# Tuning an antibody Fv against serine O-acetyltransferase

The target was serine O-acetyltransferase from Alphaproteobacteria, an enzyme of cysteine biosynthesis. Its binding site was a patch of loops toward the C-terminal end of the sequence shown. All structures and outcomes here were model predictions, untested by experiment.

Target: MQTLVRLQNVAHKLERNKITKLGARVIELIIRLVYGCYLPAGAKIDPTVHFHHNGLAVVVNKLSVIGPNCQIGPQVVLGGRSPIVGAPKLEADVVIHSGAKLIGPITLAQGCIVGANAVVISDVPAFSTAVGVPAKIIQKLT

Starting Fv: VH: QVQLQQSGGGSVKPGGSLKLSCSASGFDIELFHMSWVRQTPEKRLEWVASMLSPYNIRYPDTVKGRFTISRDTVKNIVYLQMSSLRSEDTAMYYCVRTQDGALYWGQGTTVTVSS VL: DVLLTQTPLSLPVSLGEQASISCRSSQSVLYSDGYTYLEWYLQKPGQSPKLLIYKVSNRFSGVPDRFSGSGSGTDFTLKISRVEAEDLGIYYCFQIWDNRLTFGGGTKLEIK

The predicted pose of the binder on its target:
Amino acid sequence: MQTLVRLQNVAHKLERNKITKLGARVIELIIRLVYGCYLPAGAKIDPTVHFHHNGLAVVVNKLSVIGPNCQIGPQVVLGGRSPIVGAPKLEADVVIHSGAKLIGPITLAQGCIVGANAVVISDVPAFSTAVGVPAKIIQKLT
Amino acid sequence: QVQLQQSGGGSVKPGGSLKLSCSASGFDIELFHMSWVRQTPEKRLEWVASMLSPYNIRYPDTVKGRFTISRDTVKNIVYLQMSSLRSEDTAMYYCVRTQDGALYWGQGTTVTVSS
Amino acid sequence: DVLLTQTPLSLPVSLGEQASISCRSSQSVLYSDGYTYLEWYLQKPGQSPKLLIYKVSNRFSGVPDRFSGSGSGTDFTLKISRVEAEDLGIYYCFQIWDNRLTFGGGTKLEIK
Repeated sequence: MQTLVRLQNVAHKLERNKITKLGARVIELIIRLVYGCYLPAGAKIDPTVHFHHNGLAVVVNKLSVIGPNCQIGPQVVLGGRSPIVGAPKLEADVVIHSGAKLIGPITLAQGCIVGANAVVISDVPAFSTAVGVPAKIIQKLT
Repeated sequence: QVQLQQSGGGSVKPGGSLKLSCSASGFDIELFHMSWVRQTPEKRLEWVASMLSPYNIRYPDTVKGRFTISRDTVKNIVYLQMSSLRSEDTAMYYCVRTQDGALYWGQGTTVTVSS
Repeated sequence: DVLLTQTPLSLPVSLGEQASISCRSSQSVLYSDGYTYLEWYLQKPGQSPKLLIYKVSNRFSGVPDRFSGSGSGTDFTLKISRVEAEDLGIYYCFQIWDNRLTFGGGTKLEIK
């Protein structure tokens, strides 16, 4: 388990209790200052997730869900889309390359891949690859 | 033009080693799930390795510990390092690219393991 | 582990006859996106396998409409309405689950 993910998971557990909630704020501050990323206690991040380059410049919305074995590059944003409630949900084995922006209550299905600097505003099907701004699914080979 | 060009096959004695190469053109291998599938002389298709990333690699129990998938993203090549080869590893080895669940196949490379 | 059981293993037919090939999975492989990634491939002699049907029932580009796929749950079928000489070869069903690739045992379609 990556140390950054362990810290965030501890904060996630502490968030659930009024007495320990202040501990979650301290851990969030440590993550921000030591790693240079924003991983709030509210986000659900599977212990098997790997943040490349220790999550440098990663920003995750508190409503985000990151499933097992996901790979998150630096400068990735998992953001909301105000006024719509919600944030991205990543199923298992999703790969998000450096600089990608995932915006809104979208679902990235198992095994899909998001290309570097892509801006994803729609759901991505399983084992598909999304690239570009706005992201489009790469078509099947002819 | 998307292509998967394979090389590195041949004949070896049991216990030997081979390294297969799969040179991809027309796409970046980092953007797709890359796999190796073999076809036995009995025409059975068997999966032998998959790589989504260096941190997400899968093998069936039949080859785990003996086969290693790897890649070079600068040269855009996928490799299969095969070690401790057995006669039952004799097959046509295909490099495959996965997209949307569908497979795009290379031309195949023959591996023969015999005394 | 998902297993695909394909029947029959050998299917001799006359030209113009209908052919039917069954593929049964050991468990459902329906994804959260609502799709089942069950596919059919044809390998002609001397060639790599080629995609015929994807996501159970969708014909890939260039595949004649005499090929059709159907099924749900764990039972899937490929049908060829009128077999032509170019349809000869080995048919495989395929699925991916948990990043593992599984193939059926193959069905050799051959002329009597």

Numbering runs sequentially along each chain. Binder residues are marked VH or VL, and unmarked residues belong to the target. Each round was compared with the working design, the best so far.

## Round 1

VH F32Y and VH Q99N altered a phenylalanine resting on I138 and a glutamine hydrogen-bonded to the I138 and Q139 backbone.

The pair came out ahead in the prediction and became the working design. The tyrosine only grazed the target, while the asparagine kept the Q139 bond. VH R97 gained a hydrogen bond to Q139, and VH D100 traded its K140 salt bridge for contact with L141. The benefit may have come from this local rearrangement.

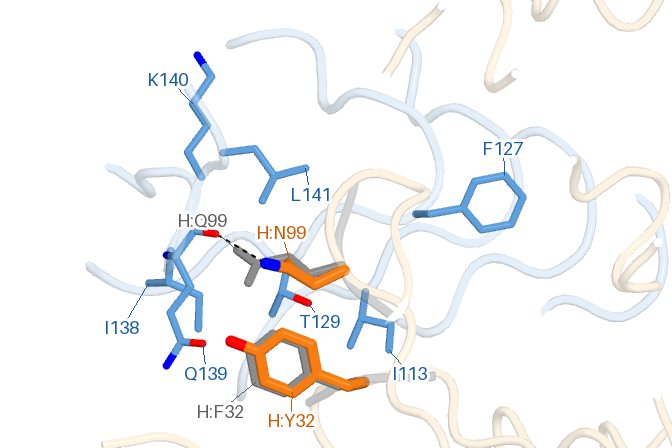
VH Q99N and F32Y near I138, Q139 and K140, with old side chains gray, new ones orange and target residues blue. Here and below, any dashes link polar atoms that lie close in one sampled model; some don't hold up in repeat predictions, and the text doesn't count them.

## Round 2

VH G26S, T98R and N99R were combined with VL Y54F. The original residues had respectively brushed Q139, brushed F127, bonded to the Q139 backbone and leaned on L141.

This set was predicted to be strongly deleterious. The arginines reached F127 and Q139, the phenylalanine stayed on L141, and the serine made no lasting contact. Adjacent positive charges may have suited the loop poorly.

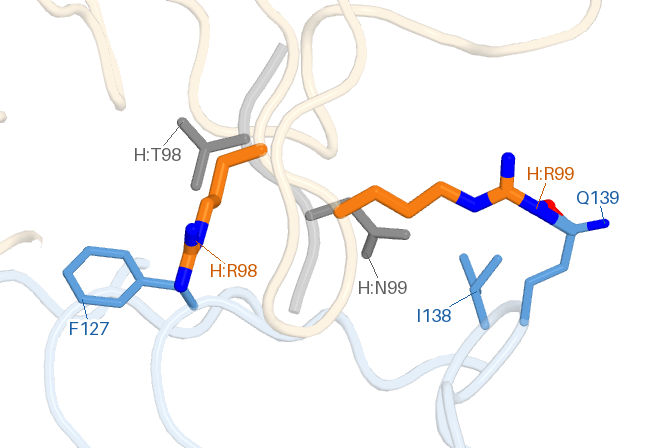
VH N99R and T98R beside F127, I138 and Q139.

## Round 3

VH G26S returned with VH Y55H, VL D33I and VL N99Y. VH Y55 had lain against H50, H52 and Q71. VL D33 had touched A109 and P125 and bonded to the A126 backbone, while VL N99 skimmed D93 and Q110.

The variant came out far behind in the prediction. The histidine retained only Q71, the isoleucine spread toward T107 and D123 without the A126 bond, and the tyrosine met D93, G111 and F127. Lost packing at VH 55 was one possible cost.

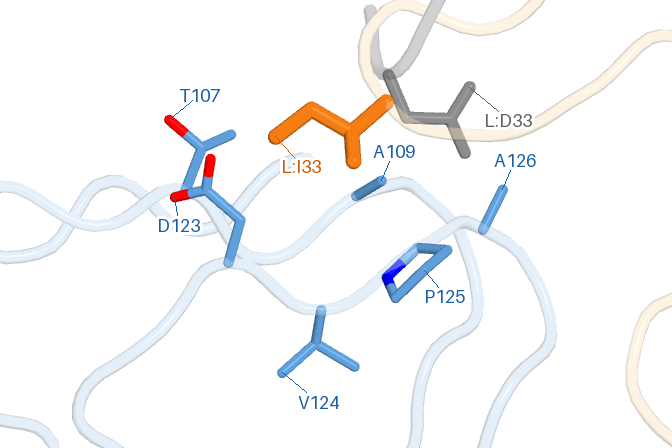
VL D33I near T107, A109, D123 and P125.

## Round 4

The mutations were VH H33Y, R97N and G101L, plus VL Y31S. The VH residues had grazed I113, bonded to Q139 and brushed A126 and F127, respectively. VL Y31 had covered Q110, A126 and F127.

The prediction put this design far behind, and no reliable complex emerged. Removing the VL ring while enlarging a VH glycine could have disturbed the fit around F127.

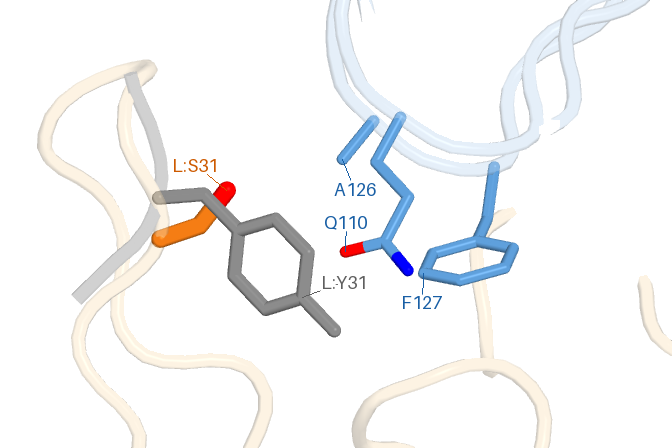
VL Y31S beside Q110, A126 and F127.

## Round 5

VH Y32F and N99E accompanied VL V29I and D98G. VH Y32 had sat loosely near I138, VH N99 had bonded to the Q139 backbone, VL V29 had no stable contact, and VL D98 lay near the like-charged D93.

Together they were predicted to be deleterious. The phenylalanine settled on I138 and Q139, the glycine's backbone bonded to Q110, and the isoleucine stayed clear. The glutamate touched L141 but lacked the Q139 bond, a plausible source of the loss.

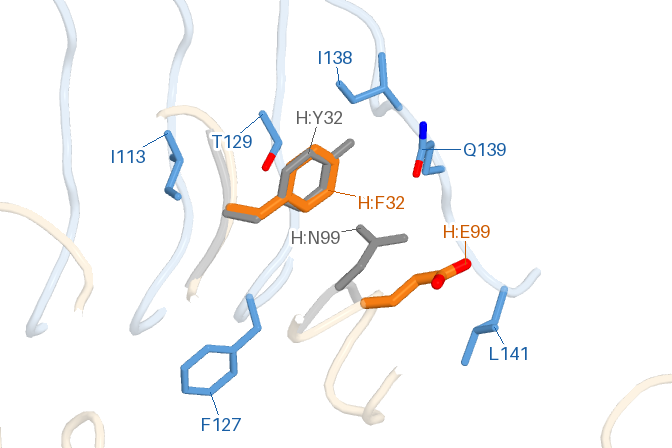
VH Y32F and N99E near I138, Q139 and L141.

## Round 6

VH L31I was joined by VL Y31A, I96A and N99Y. VH L31 had held T129 through packing and a backbone hydrogen bond. VL Y31 and I96 both pressed on F127, and VL N99 was peripheral.

The combination fell far behind in the prediction, with no dependable binding arrangement. The alanines probably stripped away nonpolar cover from F127.

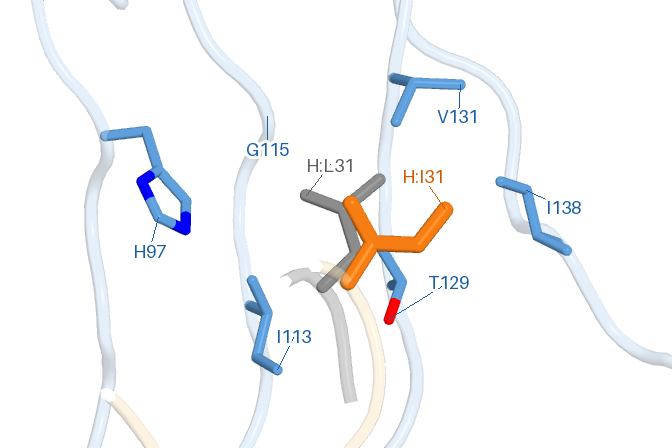
VH L31I near I113, T129 and V131.

## Round 7

This round tried VH Y55G, R58Y and D100E with VL F60W. VH Y55 had covered H50, H52 and Q71, VH R58 formed a salt bridge with D93, and VH D100 paired backbones with F127. Both VH D100 and VL F60 touched L141.

A strongly deleterious effect was predicted, and the Fv could not be placed with confidence. Giving up an aromatic contact and a salt bridge together may have been too costly.

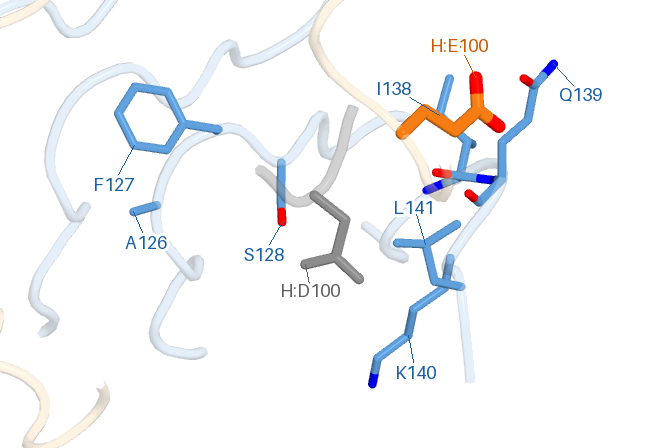
VH D100E near F127, S128 and L141, with the variant laid onto the earlier pose.

## Round 8

VH L31Y and S53G came with VL Y37R and F60E. The old residues had contacted T129, Q71, A126 and L141, respectively, with VL Y37 also bonding to the A126 backbone.

The design came out far behind in the prediction. The Fv shifted, none of the new residues held a contact, and the Q139 hydrogen bonds disappeared. Charged groups were probably poor substitutes for rings against nonpolar A126 and L141.

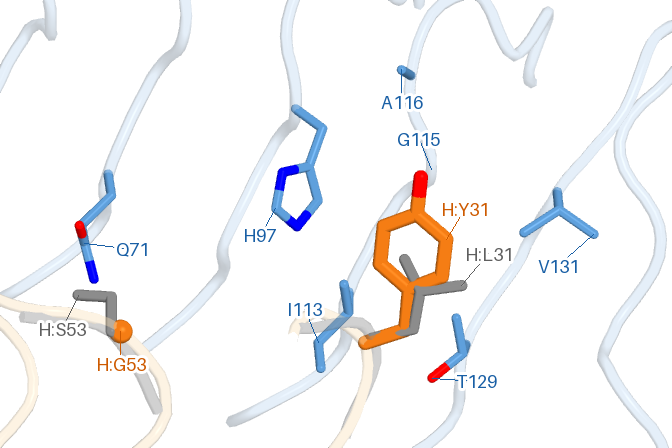
VH L31Y and S53G near Q71, H97 and T129.

## Round 9

VH Y32F was paired with VL D33L, replacing the tyrosine loosely adjoining I138 and the aspartate bonded to the A126 backbone.

The pair was predicted to be neutral and was not kept. The phenylalanine rested on I138, and the leucine lay against T107 and D123. New packing may have offset the lost hydrogen bond.

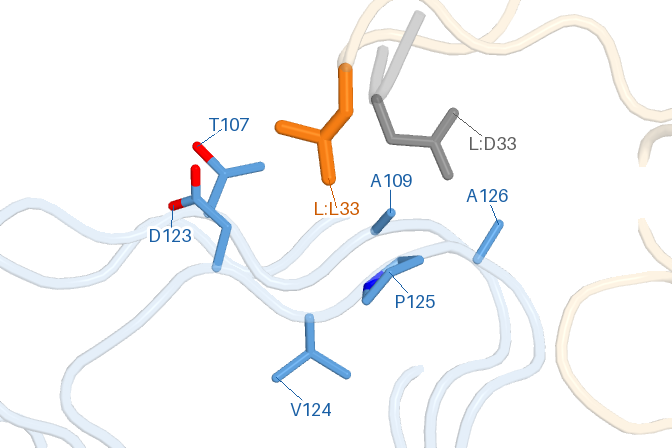
VL D33L near T107, D123 and A126.

## Round 10

VH L31Y, Y32F and R58Y were tested with VL Y31R. These positions had respectively engaged T129, skimmed I138, paired with D93 and covered F127.

The prediction was strongly unfavorable. The Fv adopted a different pose, with VH Y31 against H52, V95 and H97, and VL R31 forming a salt bridge with D46. Losing several original contacts probably unseated it.

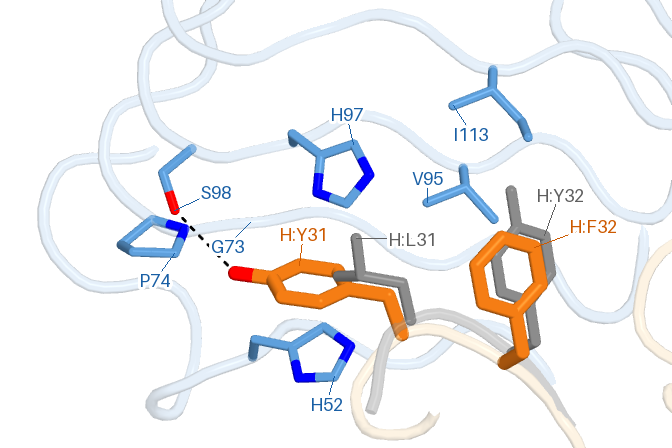
VH L31Y and Y32F near H52, V95 and H97, with the old binder laid onto the new pose.

## Round 11

VH R58S and A102L went in with VL D33T and N99D. VH R58 had supplied the D93 salt bridge, and VL D33 the A126 bond. VH A102 only brushed L141, and VL N99 grazed D93 and Q110.

These mutations were predicted to be strongly deleterious, leaving no trustworthy pose. Removing a positive charge and adding a negative one near D93 likely worsened the electrostatics.

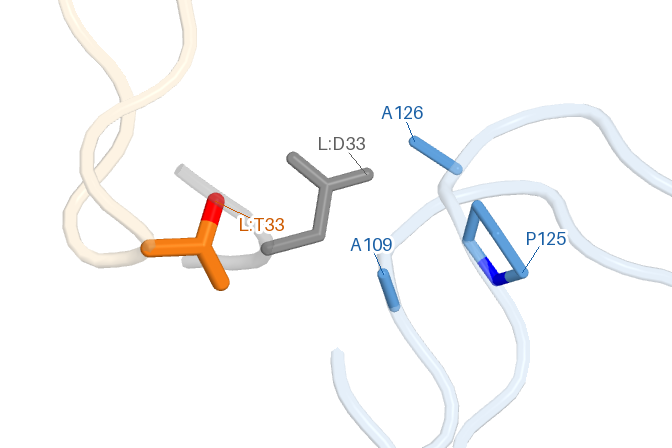
VL D33T near A109, P125 and A126, with the variant laid onto the earlier pose.

## Round 12

VL W97R and N99L changed a tryptophan without lasting target contact and the asparagine skimming D93 and Q110.

The result was level in the prediction, so the working design stayed. The arginine grazed Q110 and the leucine met D93 and F127, but VH R97 lost its Q139 bond. Gains and losses apparently balanced.

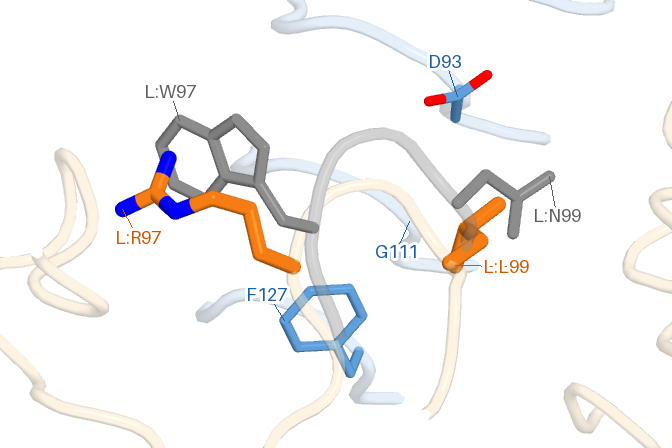
VL N99L and W97R near D93, G111 and F127.

## Round 13

VH Y55W was combined with VL Y31F, D33Y and Y54F. The old side chains had sat by H50, H52 and Q71; by Q110, A126 and F127; by A109, P125 and A126; and by L141, respectively.

The variant finished far behind in the prediction. Both phenylalanines preserved the packing, and VL Y33 bonded to D123 instead of A126. The tryptophan lost H50, and VH E30 lost its bond to H97. These modest changes did not explain so large a drop.

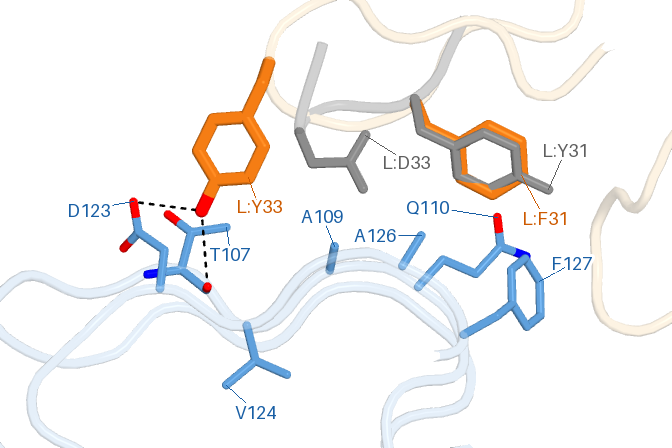
VL D33Y and Y31F near Q110, D123 and F127.

## Round 14

VH I57L and T98V joined VL D33L and W97R. VH I57 and VL W97 had no stable contacts, VH T98 brushed F127, and VL D33 bonded to the A126 backbone.

This set was predicted to be beneficial and became the working design. VL L33 lay against T107, A109 and D123, while the other new residues made little or no contact. VH H33 gained packing on I113, and VH D100 a bond to S128. Since both VL mutations had appeared in neutral pairs, the VH changes may have helped indirectly, though neither was tested alone.

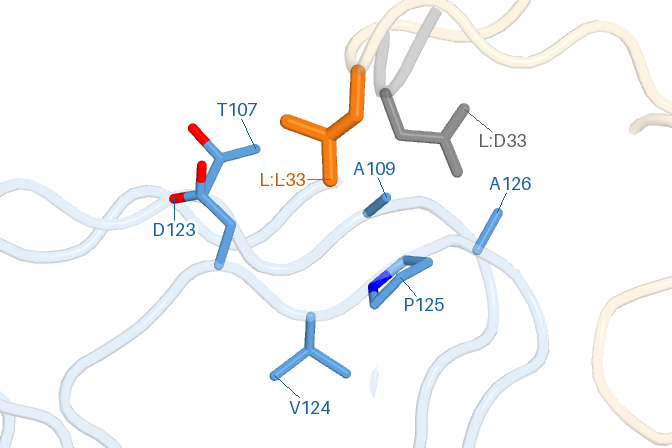
VL D33L beside T107, A109 and D123.

## Round 15

VH Y32F, H33L and D100Q were made with VL N99L. VH Y32 now rested on I138, and VH H33 touched I113 and bonded to the G111 backbone. VH D100 engaged F127, S128 and L141, while VL N99 grazed D93 and F127.

The combination came out ahead in the prediction and was carried forward. VH F32 kept I138, VH L33 met F127, and VL L99 touched D93. VH Q100 preserved the F127 backbone pairing, lay against I137 and L141, and bonded to the I138 and Q139 backbone. Unlike aspartate, glutamine can donate side-chain hydrogen bonds, which may have contributed.

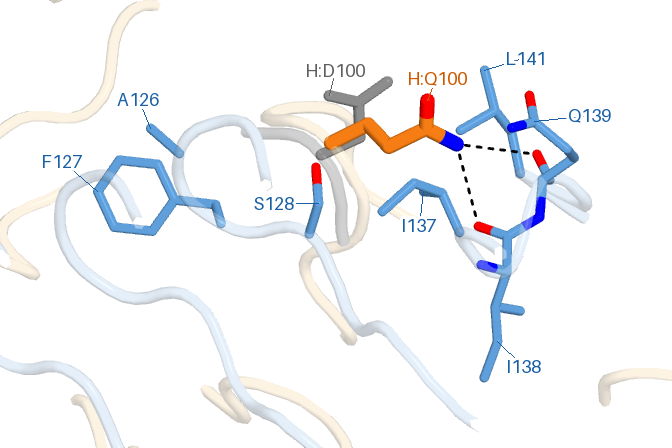
VH D100Q near F127, I137, I138 and Q139.

## Round 16

VH L31D and F32Q accompanied VL I96Y and D98Q. The old residues had packed against T129, I138 and F127 and hydrogen-bonded to Q110, respectively.

The prediction placed this variant far behind. The aspartate retained T129 and the tyrosine retained F127, but VH Q32 lost the I138 packing and VL Q98 kept only its backbone bond to Q110. Polar replacements in CDR-H1 probably suited the nonpolar surface around I138 poorly.

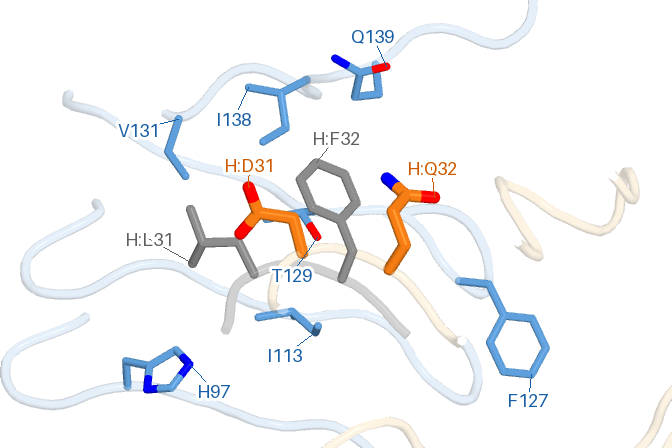
VH L31D and F32Q near I113, T129 and I138.

## What the target wanted

The best design came from round 15 and was far ahead of the start in the prediction, with a confidently modelled interface. It carried VH H33L, I57L, T98V, Q99N and D100Q, plus VL D33L, W97R and N99L. VH 32 had returned to phenylalanine.

Final Fv: VH: QVQLQQSGGGSVKPGGSLKLSCSASGFDIELFLMSWVRQTPEKRLEWVASMLSPYNLRYPDTVKGRFTISRDTVKNIVYLQMSSLRSEDTAMYYCVRVNQGALYWGQGTTVTVSS VL: DVLLTQTPLSLPVSLGEQASISCRSSQSVLYSLGYTYLEWYLQKPGQSPKLLIYKVSNRFSGVPDRFSGSGSGTDFTLKISRVEAEDLGIYYCFQIRDLRLTFGGGTKLEIK

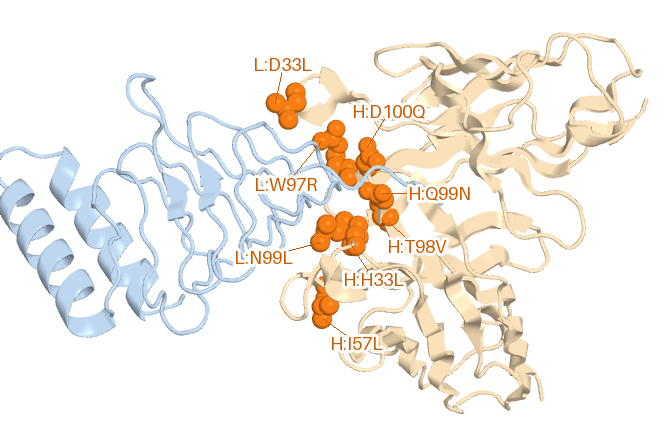
The final complex, with the target pale blue, the binder pale orange and side chains differing from the start as orange spheres.

The predictions favored aromatic and aliphatic cover for F127, supplied by VH L33 and VL Y31, Y37 and I96. They also favored an aromatic residue at VH 32 beside I138, and rings at VL 54 and 60 against L141. The backbone from I138 to L141 suited hydrogen-bond donors, namely VH R97, N99 and Q100. Elsewhere, the favored design kept positive VH R58 opposite D93, VH Y55 against H52 and Q71, and VH L31 on T129.

The predictions disfavored sets that shrank the side chains around F127, removed the D93 salt bridge, or put charges at VH 31, VH 99, VL 37 or VL 60. Because mutations were always tested in groups, these preferences were inferences from combinations.